An arginine projects from a helix of the target, a RelE/ParE family toxin from a type II toxin-antitoxin system of an unclassified Sphingomonas. It offers an antibody both a charged tip and a long stem to rest against.

Toxin sequence: MRKLRLSAVASADLRDIRQHSKTIFGAKVALDYMNGFRSVFGLLRERPLAGTVEEGLGQEVRKFSYRSHAVYYRFEDDVIDVIRILHHAQNARAQIGARQ

Starting antibody Fv: VH: EVQLQQSGPELVQPGASVKISCKTSGYNFTSSRMHWVKQSHGKSLEWIGGIKPKNGETSYKQSFKDKATLTVDKSSSTAYMELNSLTSEDSAVYYCATDFFDYWGQGTLVTVSA VL: DILLTQSPAILSVSPGERVSFSCRASQSVFFNLHWFQQRINGSPRLLIEYALDLVSGIPSRFSGSGSGTDFTLTINSVESEDIADYYCQQTFSTPTTFGSGTKLEIK

Predicted complex (target, then binder):
Amino acid sequence: MRKLRLSAVASADLRDIRQHSKTIFGAKVALDYMNGFRSVFGLLRERPLAGTVEEGLGQEVRKFSYRSHAVYYRFEDDVIDVIRILHHAQNARAQIGARQ
Amino acid sequence: EVQLQQSGPELVQPGASVKISCKTSGYNFTSSRMHWVKQSHGKSLEWIGGIKPKNGETSYKQSFKDKATLTVDKSSSTAYMELNSLTSEDSAVYYCATDFFDYWGQGTLVTVSA
Amino acid sequence: DILLTQSPAILSVSPGERVSFSCRASQSVFFNLHWFQQRINGSPRLLIEYALDLVSGIPSRFSGSGSGTDFTLTINSVESEDIADYYCQQTFSTPTTFGSGTKLEIK
Repeated sequence: MRKLRLSAVASADLRDIRQHSKTIFGAKVALDYMNGFRSVFGLLRERPLAGTVEEGLGQEVRKFSYRSHAVYYRFEDDVIDVIRILHHAQNARAQIGARQ
Repeated sequence: EVQLQQSGPELVQPGASVKISCKTSGYNFTSSRMHWVKQSHGKSLEWIGGIKPKNGETSYKQSFKDKATLTVDKSSSTAYMELNSLTSEDSAVYYCATDFFDYWGQGTLVTVSA
Repeated sequence: DILLTQSPAILSVSPGERVSFSCRASQSVFFNLHWFQQRINGSPRLLIEYALDLVSGIPSRFSGSGSGTDFTLTINSVESEDIADYYCQQTFSTPTTFGSGTKLEIK
């Protein structure tokens, strides 16, 4: 299986998502939602090209949707680098920016 | 086969500096971060910092920012850590490790004599 | 910094017994927790990554479980070669941190 790394900001995104879900829907729903992210990361480690290429977000950024959120990542040198995990209402271009 | 070969043990006086090398082979040195880890008094493992060989970018645990300096030589696929102003608290085994901690050097014992 | 607390400090078991190592994080580390073995005079050896995933070449008697703050490494039938110190590590938050370790002794 390929290696997967969360950026510091992506880790903060997960922490924020868990807290918001727990606050709104309670601990059990939040746990189920977060377990879904583990399943998504497992899928990406098996199928790194499963996400769609997102133009205008920089070099080879891919997006994989999961419920109300999307996982933004790169796949290079057999490593998955998770850049951000954003709610669909968020502006991905503003949150990620183009990188050269 | 991936290998990380560290320089040999060091016995040094307080106030001195030491530079530890970590020579790598069997993988693409420039595509993988290198980490350094301290192990004192048996069981404690403590991350010191890491370096990206591609561009020399470093990150350090706050407590090591004024103690350790990480560098690389891309032409020899070798990472270096320099420890300055040594005290007895710096006596430990020091490891280099690859990006995901899946390959480790054999360790370098540093002993700071009283 | 995220503190990882391992318990007990020492496990003493007979060959063939099942043994479990506990690691507790001071805050959630999601699934970004990894387990290492270190034999006397040896370097750390990665056993389990991402809480559950057995690393290639590691014997199937090793397994991991847990998520969030509570994690367990299990050896389902201990062998004499398993005499070592065992450490957990989190990579969810910078700086990466390691647990205090559990020593496994074989009677």

That arginine, R38, lies beside hydrophobic L14, M34, F37 and F41, while K3, R5 and R45 add further positive charge. Antibody residues are prefixed VH or VL and numbered sequentially along each chain; unprefixed residues are the toxin's. All structures and binding effects here are computed, and only experiments could confirm them.

## Round 1: Both CDR3 loops

VH D99→L, VH D102→T and VL F92→W are predicted to weaken binding sharply. The aspartates pair with R5 and K3, and the phenylalanine covers L6, S11 and L14. The variant cannot be placed reliably, so losing the salt bridges is only a plausible cause.

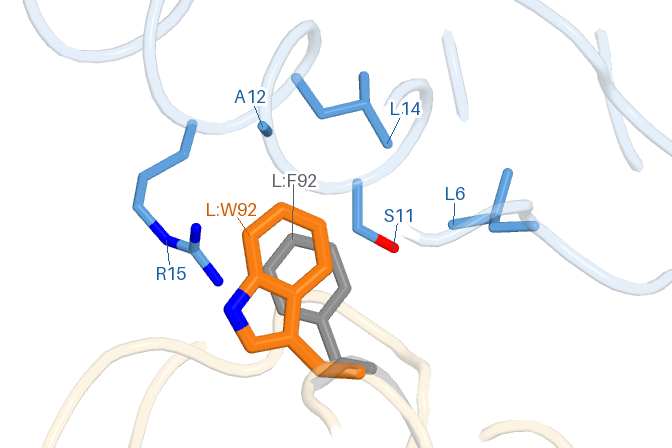
VL F92→W overlaid on the earlier pose near L6, S11 and L14, with the old side chain gray, the new orange and toxin residues blue. These views use one predicted model apiece and draw its polar contacts as dashes; the text goes by what most predictions agree on, which may be fewer bonds.

## Round 2: A framework acid

With VL E49→D alone, predicted affinity falls. Aspartate keeps the salt bridges to K3 and R45 but no longer lies against K3, suggesting that glutamate's extra methylene is useful.

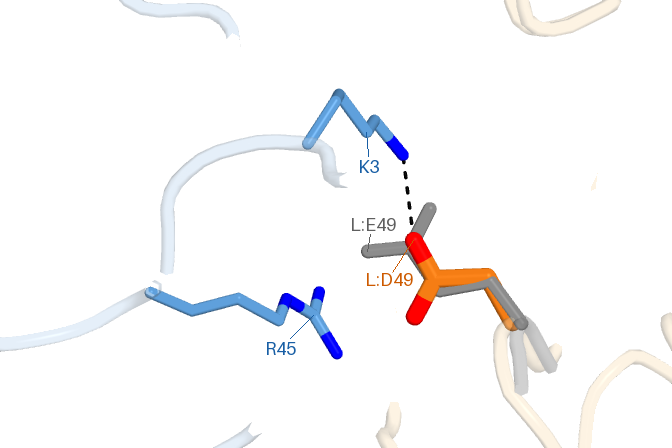
VL E49→D beside K3 and R45.

## Round 3: Leucine in CDR-L3

VL F92→L is expected to reduce affinity. Contact with S11 survives, including the backbone hydrogen bond, but packing against L6 and L14 goes, as does VH R33's against R5. Leucine seems too small to span this patch.

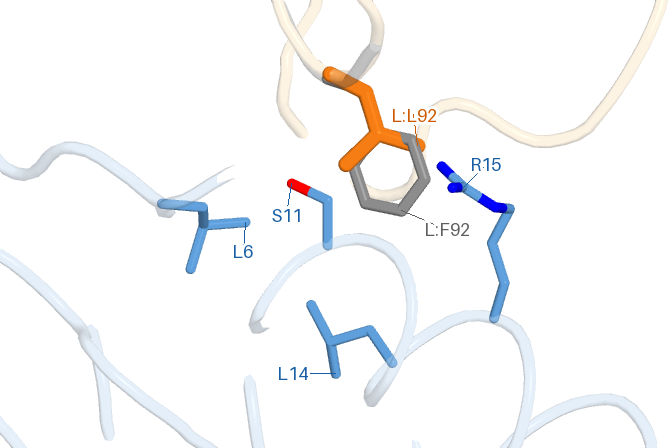
VL F92→L near L6, S11 and L14.

## Round 4: CDR-H3 and CDR-L2

VH D99→E, VL L52→T and VL V55→A leave predicted affinity about level. Glutamate preserves the R5 salt bridge, threonine trades packing for a hydrogen bond to R38, and VL position 55 has no lasting contact. VH R33 also disengages from R5. The starting design remains the running best.

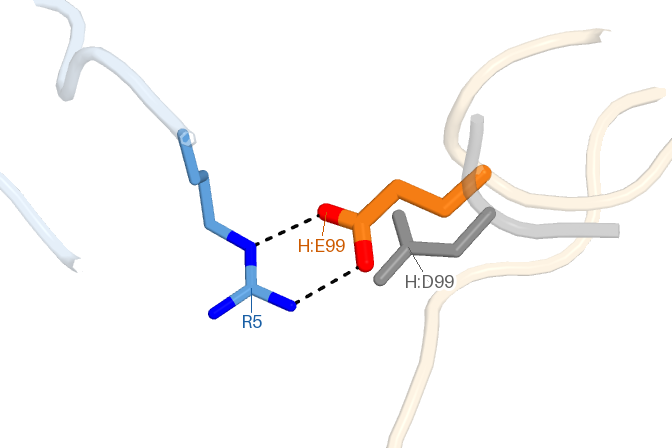
VH D99→E beside R5.

## Round 5: Across the VL loops

The combination of VL N32→H, VL D53→E and VL F92→Q is computed to be highly unfavorable. It alters a glancing contact with L6, lengthens an acid paired with R45 and removes the ring over L6 and L14. No dependable pose emerges, though round 3 makes the lost ring a suspect.

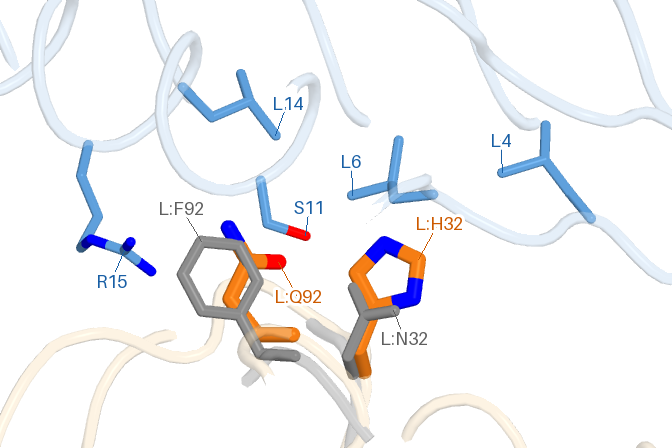
VL F92→Q and VL N32→H near L4, L6, S11 and L14.

## Round 6: Exchanging rings

VL F31→Y with VL Y50→H is predicted to strengthen binding. The new tyrosine stays against R38 and hydrogen-bonds to N35, while VL F30 gains contact with R38. Histidine only grazes L4, R38 and R45, giving up the old tyrosine's hydrogen bonds. The CDR-L1 gains may outweigh that loss, and both mutations enter the running best.

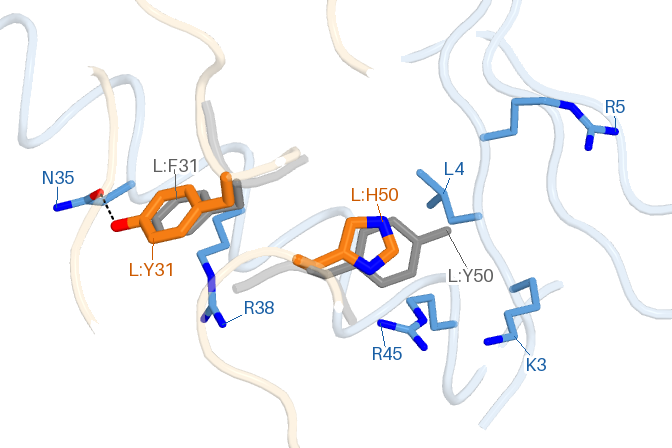
VL Y50→H and VL F31→Y among L4, N35, R38 and R45.

## Round 7: A reversion and smaller side chains

Predicted affinity falls with VL H50→Y, VL L52→A and VL T96→S. Tyrosine recovers its hydrogen bonds to L4 and R38, but alanine scarcely reaches R38, and VL D53 loses a salt bridge to that arginine. VL position 96 makes no stable contact, so a looser hold on R38 may be responsible.

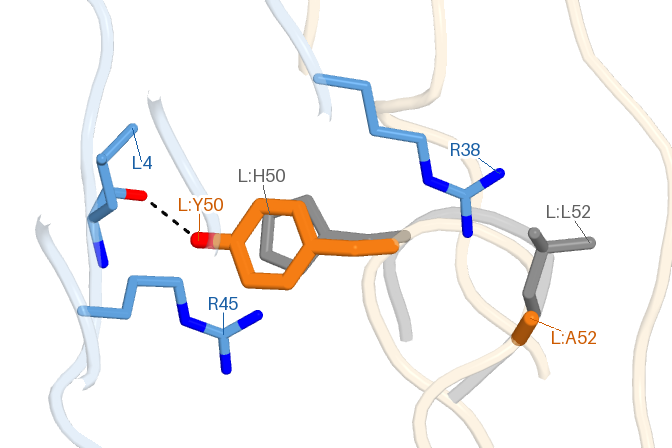
VL H50→Y and VL L52→A near L4, R38 and R45.

## Round 8: Threonine and glycine

VL L52→T and VL S93→G are predicted to diminish binding greatly. Threonine again hydrogen-bonds to R38, and glycine loses only a faint touch on R15. These contacts do not explain the drop; glycine might make CDR-L3 too flexible.

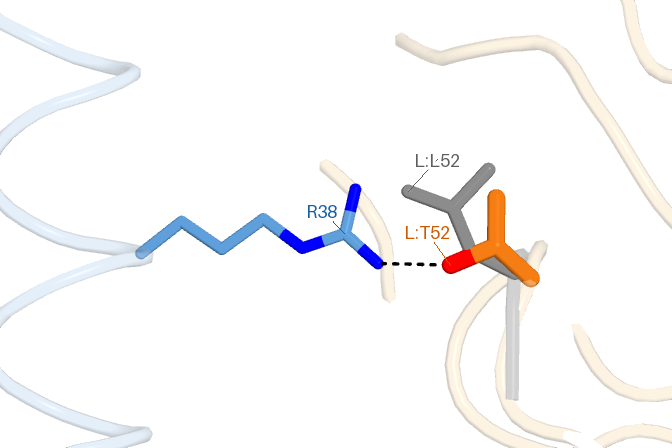
VL L52→T beside R38.

## Round 9: CDR-L2 and CDR-L3

Together, VL H50→Y, VL L52→T and VL T91→D are expected to enhance affinity. Tyrosine again rests on R45 and hydrogen-bonds to the L4 backbone and, through its own backbone, to R38. VL D53 loses its R38 bridge as in round 7, but here threonine supplies a hydrogen bond to that arginine. VL D91 has no steady partner, though its charge may suit the basic surface. No mutation can be credited alone, and all three are carried forward.

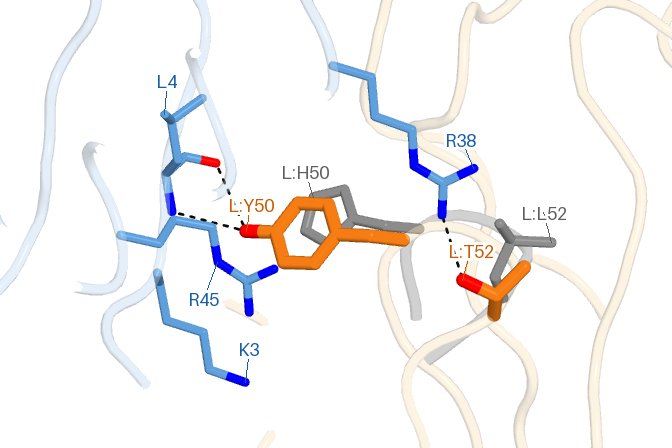
VL H50→Y and VL L52→T near L4, R38 and R45.

## Round 10: Phenylalanine in CDR-L1

VL N32→F is predicted to boost binding. Where asparagine merely brushes L6, phenylalanine nestles against L4, L6 and F41. The ring probably fills an underused hydrophobic space between strand and helix. It joins the running best.

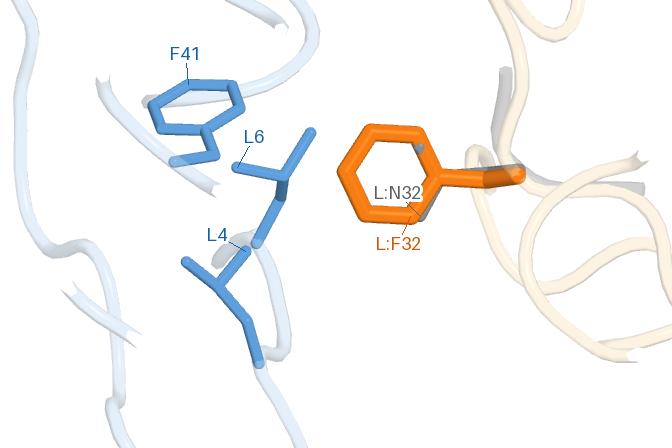
VL N32→F among L4, L6 and F41.

## Round 11: Aspartates and a leucine

VL Q27→D, VL F30→L and VL T52→D are computed to be unfavorable. The aspartates turn hydrogen bonds with R15 and R38 into salt bridges, while leucine keeps L14 and M34 but loses F37 and R38. The added charge pairs may not repay the lost packing.

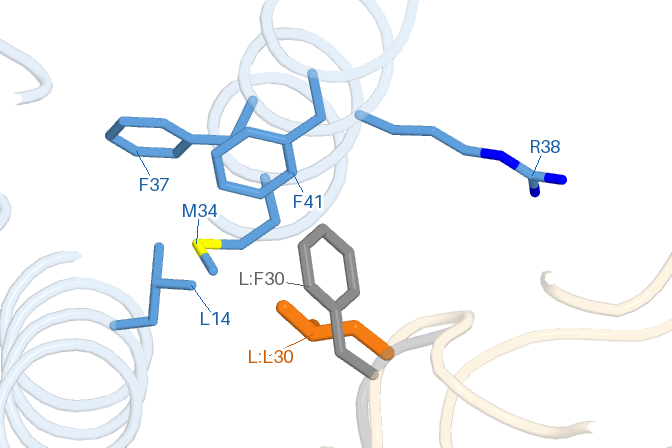
VL F30→L near L14, M34, F37 and R38.

## Round 12: VL rings and framework

With VL F30→L, VL E49→T and VL Y50→F, predicted affinity falls steeply. The mutations remove a ring from the hydrophobic patch, an acid bridging K3 and R45, and the hydroxyl available to the L4 backbone. Without a trustworthy pose, their contributions remain uncertain.

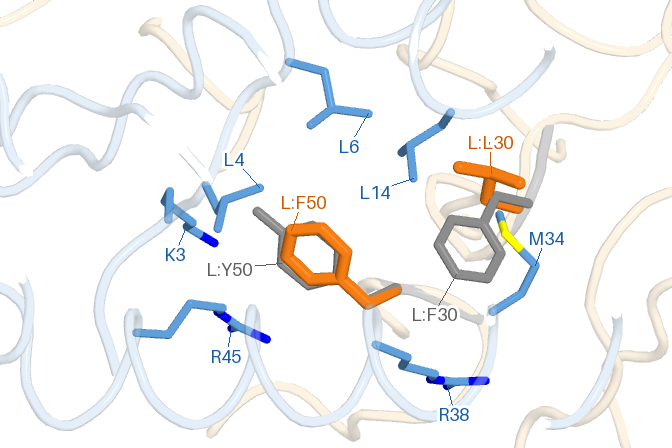
VL Y50→F and VL F30→L overlaid on the earlier pose near L4, L14, M34 and R45.

## Round 13: Three acidic positions

VH D99→S, VL E49→D and VL D53→S are expected to reduce affinity severely. These positions lose their salt bridges to R5, K3 and R45. The antibody also shifts, parting VH S31 from D77, VH R33 from R5 and VH K54 from E76. The acids appear to help hold its orientation.

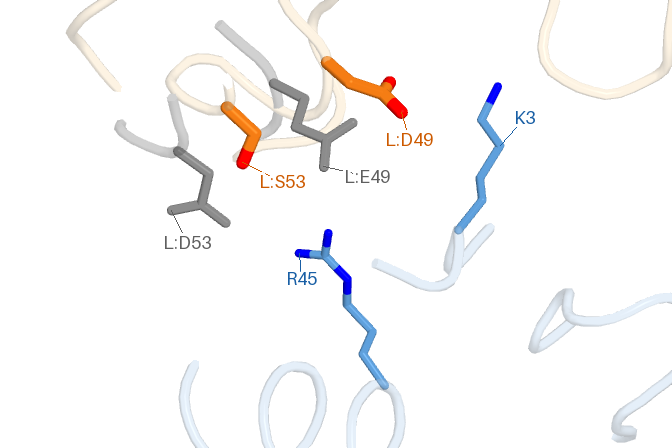
VL E49→D and VL D53→S beside K3 and R45.

## Round 14: Both CDR1 loops

VH R33→E, VL F30→S and VL Y31→H are predicted to weaken binding markedly. Reversing the charge near R5 yields no salt bridge, serine abandons the hydrophobic patch, and histidine keeps R38 but loses the tyrosine's contact with F41. VH K54 also releases E76 and D77. Lost aromatic packing probably contributes.

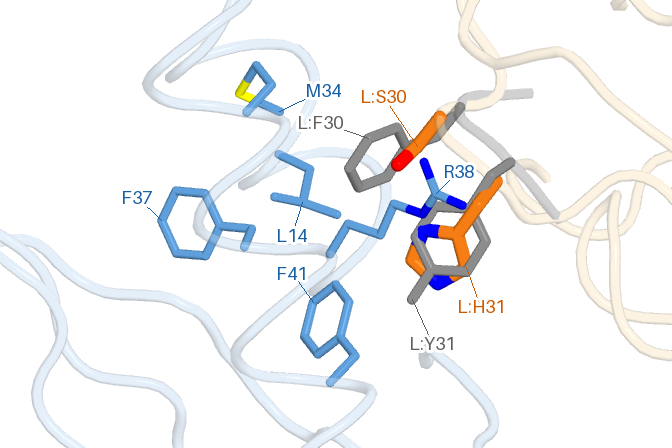
VL F30→S and VL Y31→H near L14, M34, R38 and F41.

## Round 15: An added hydroxyl

VL F30→Y makes little difference to predicted binding. Tyrosine hydrogen-bonds to the backbones of M34 and R38 and exchanges F37 for F41, while VL F32 loses its own F41 contact. Gains and losses seem to cancel, and the running best keeps phenylalanine.

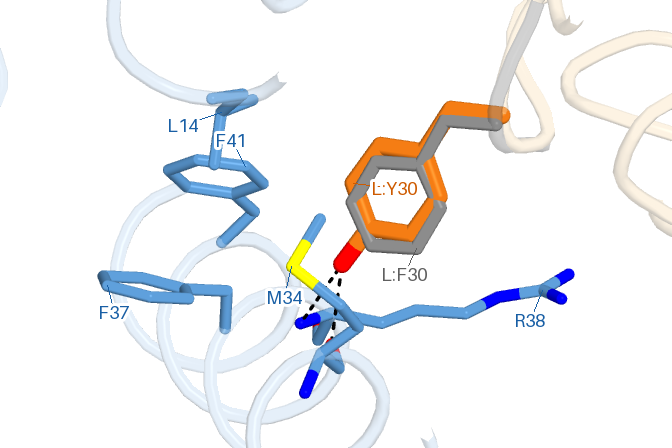
VL F30→Y among M34, F37, R38 and F41.

## Round 16: Lysine in CDR-H1

VH S31→K is computed to be roughly neutral and is not retained. Like serine, lysine touches D77 without forming a salt bridge, so its charge apparently adds little.

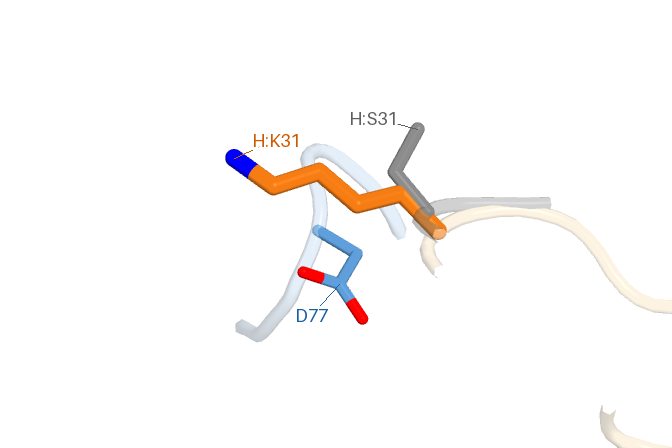
VH S31→K beside D77.

## Round 17: Side-chain size in both chains

VH F100→G, VL F30→Y and VL D53→E are predicted to diminish binding drastically. Glycine forfeits the ring's packing against K3, R5 and V79. VL E53 keeps an R45 salt bridge, but VL E49 loses its own. Since the tyrosine repeats its contacts from round 15, where it is neutral, the missing VH ring is the leading suspect.

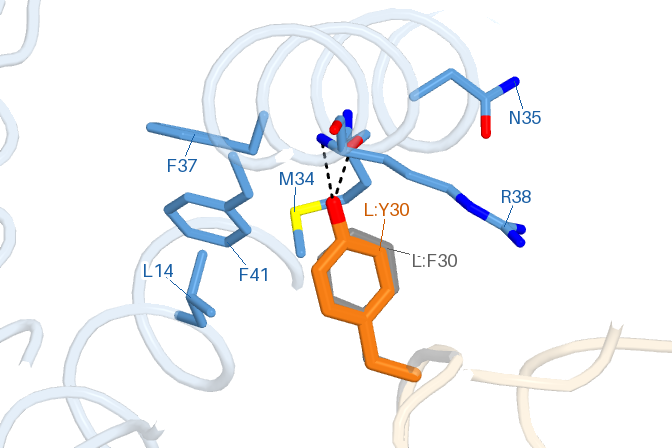
VL F30→Y near L14, M34, R38 and F41.

## Round 18: A serine and two aspartates

VH S31→A, VH D99→N and VL D53→G are computed to be strongly unfavorable. The original residues touch D77 and pair with R5 and R45, respectively. The variant has no reliable pose, but neutralizing the acids is a likely cause, as in round 13.

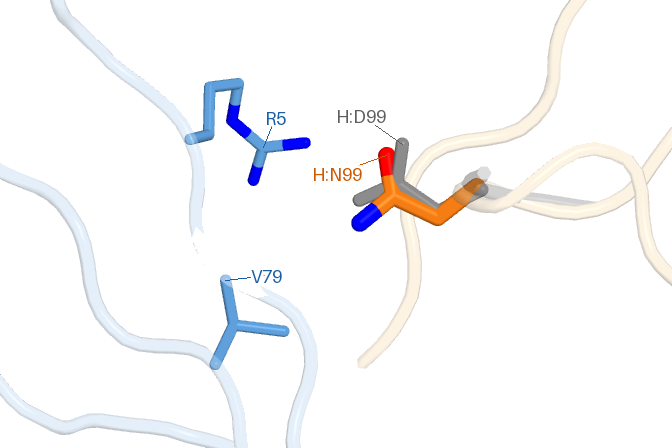
VH D99→N overlaid on the earlier pose near R5 and V79.

## The resulting design

The best design overall comes from round 10, with predicted binding far stronger than at the start. It carries VL F31→Y, VL N32→F, VL L52→T and VL T91→D, with VL Y50 restored.

Final sequence: VH: EVQLQQSGPELVQPGASVKISCKTSGYNFTSSRMHWVKQSHGKSLEWIGGIKPKNGETSYKQSFKDKATLTVDKSSSTAYMELNSLTSEDSAVYYCATDFFDYWGQGTLVTVSA VL: DILLTQSPAILSVSPGERVSFSCRASQSVFYFLHWFQQRINGSPRLLIEYATDLVSGIPSRFSGSGSGTDFTLTINSVESEDIADYYCQQDFSTPTTFGSGTKLEIK

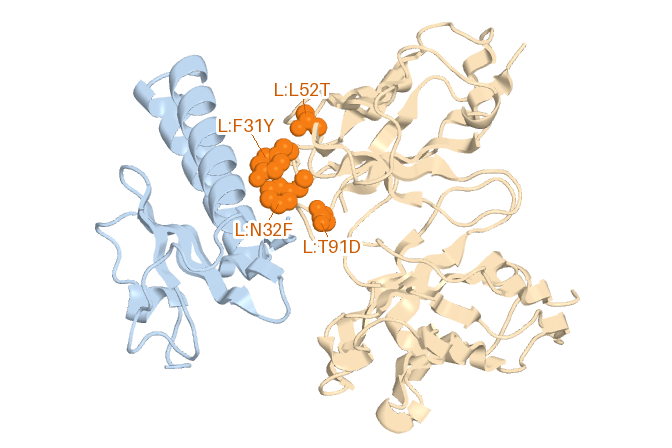
The final complex, with the toxin pale blue, the antibody pale orange and side chains that differ from the start as orange spheres.

## What the toxin wants

The predictions favor aromatic rings over the hydrophobic surface. Single mutations support VL F32 against L4, L6 and F41, and VL F92 against L6 and L14; VL position 30 accepts phenylalanine or tyrosine. Combined mutations suggest keeping VH F100 over K3, R5 and V79.

They also favor acids facing the basic residues: VH D99 for R5, VH D102 for K3, VL D53 for R45, and the longer glutamate at VL position 49 for both K3 and R45. Around R38, the preferred design combines packing from VL F30 and VL Y31 with hydrogen bonds from VL Y50 and VL T52.

The changes to avoid are shrinking the rings on the hydrophobic patch, neutralizing several acids together and, more tentatively, placing glycine at VL position 93. A new salt bridge or hydrogen bond need not raise predicted affinity when packing is lost alongside it.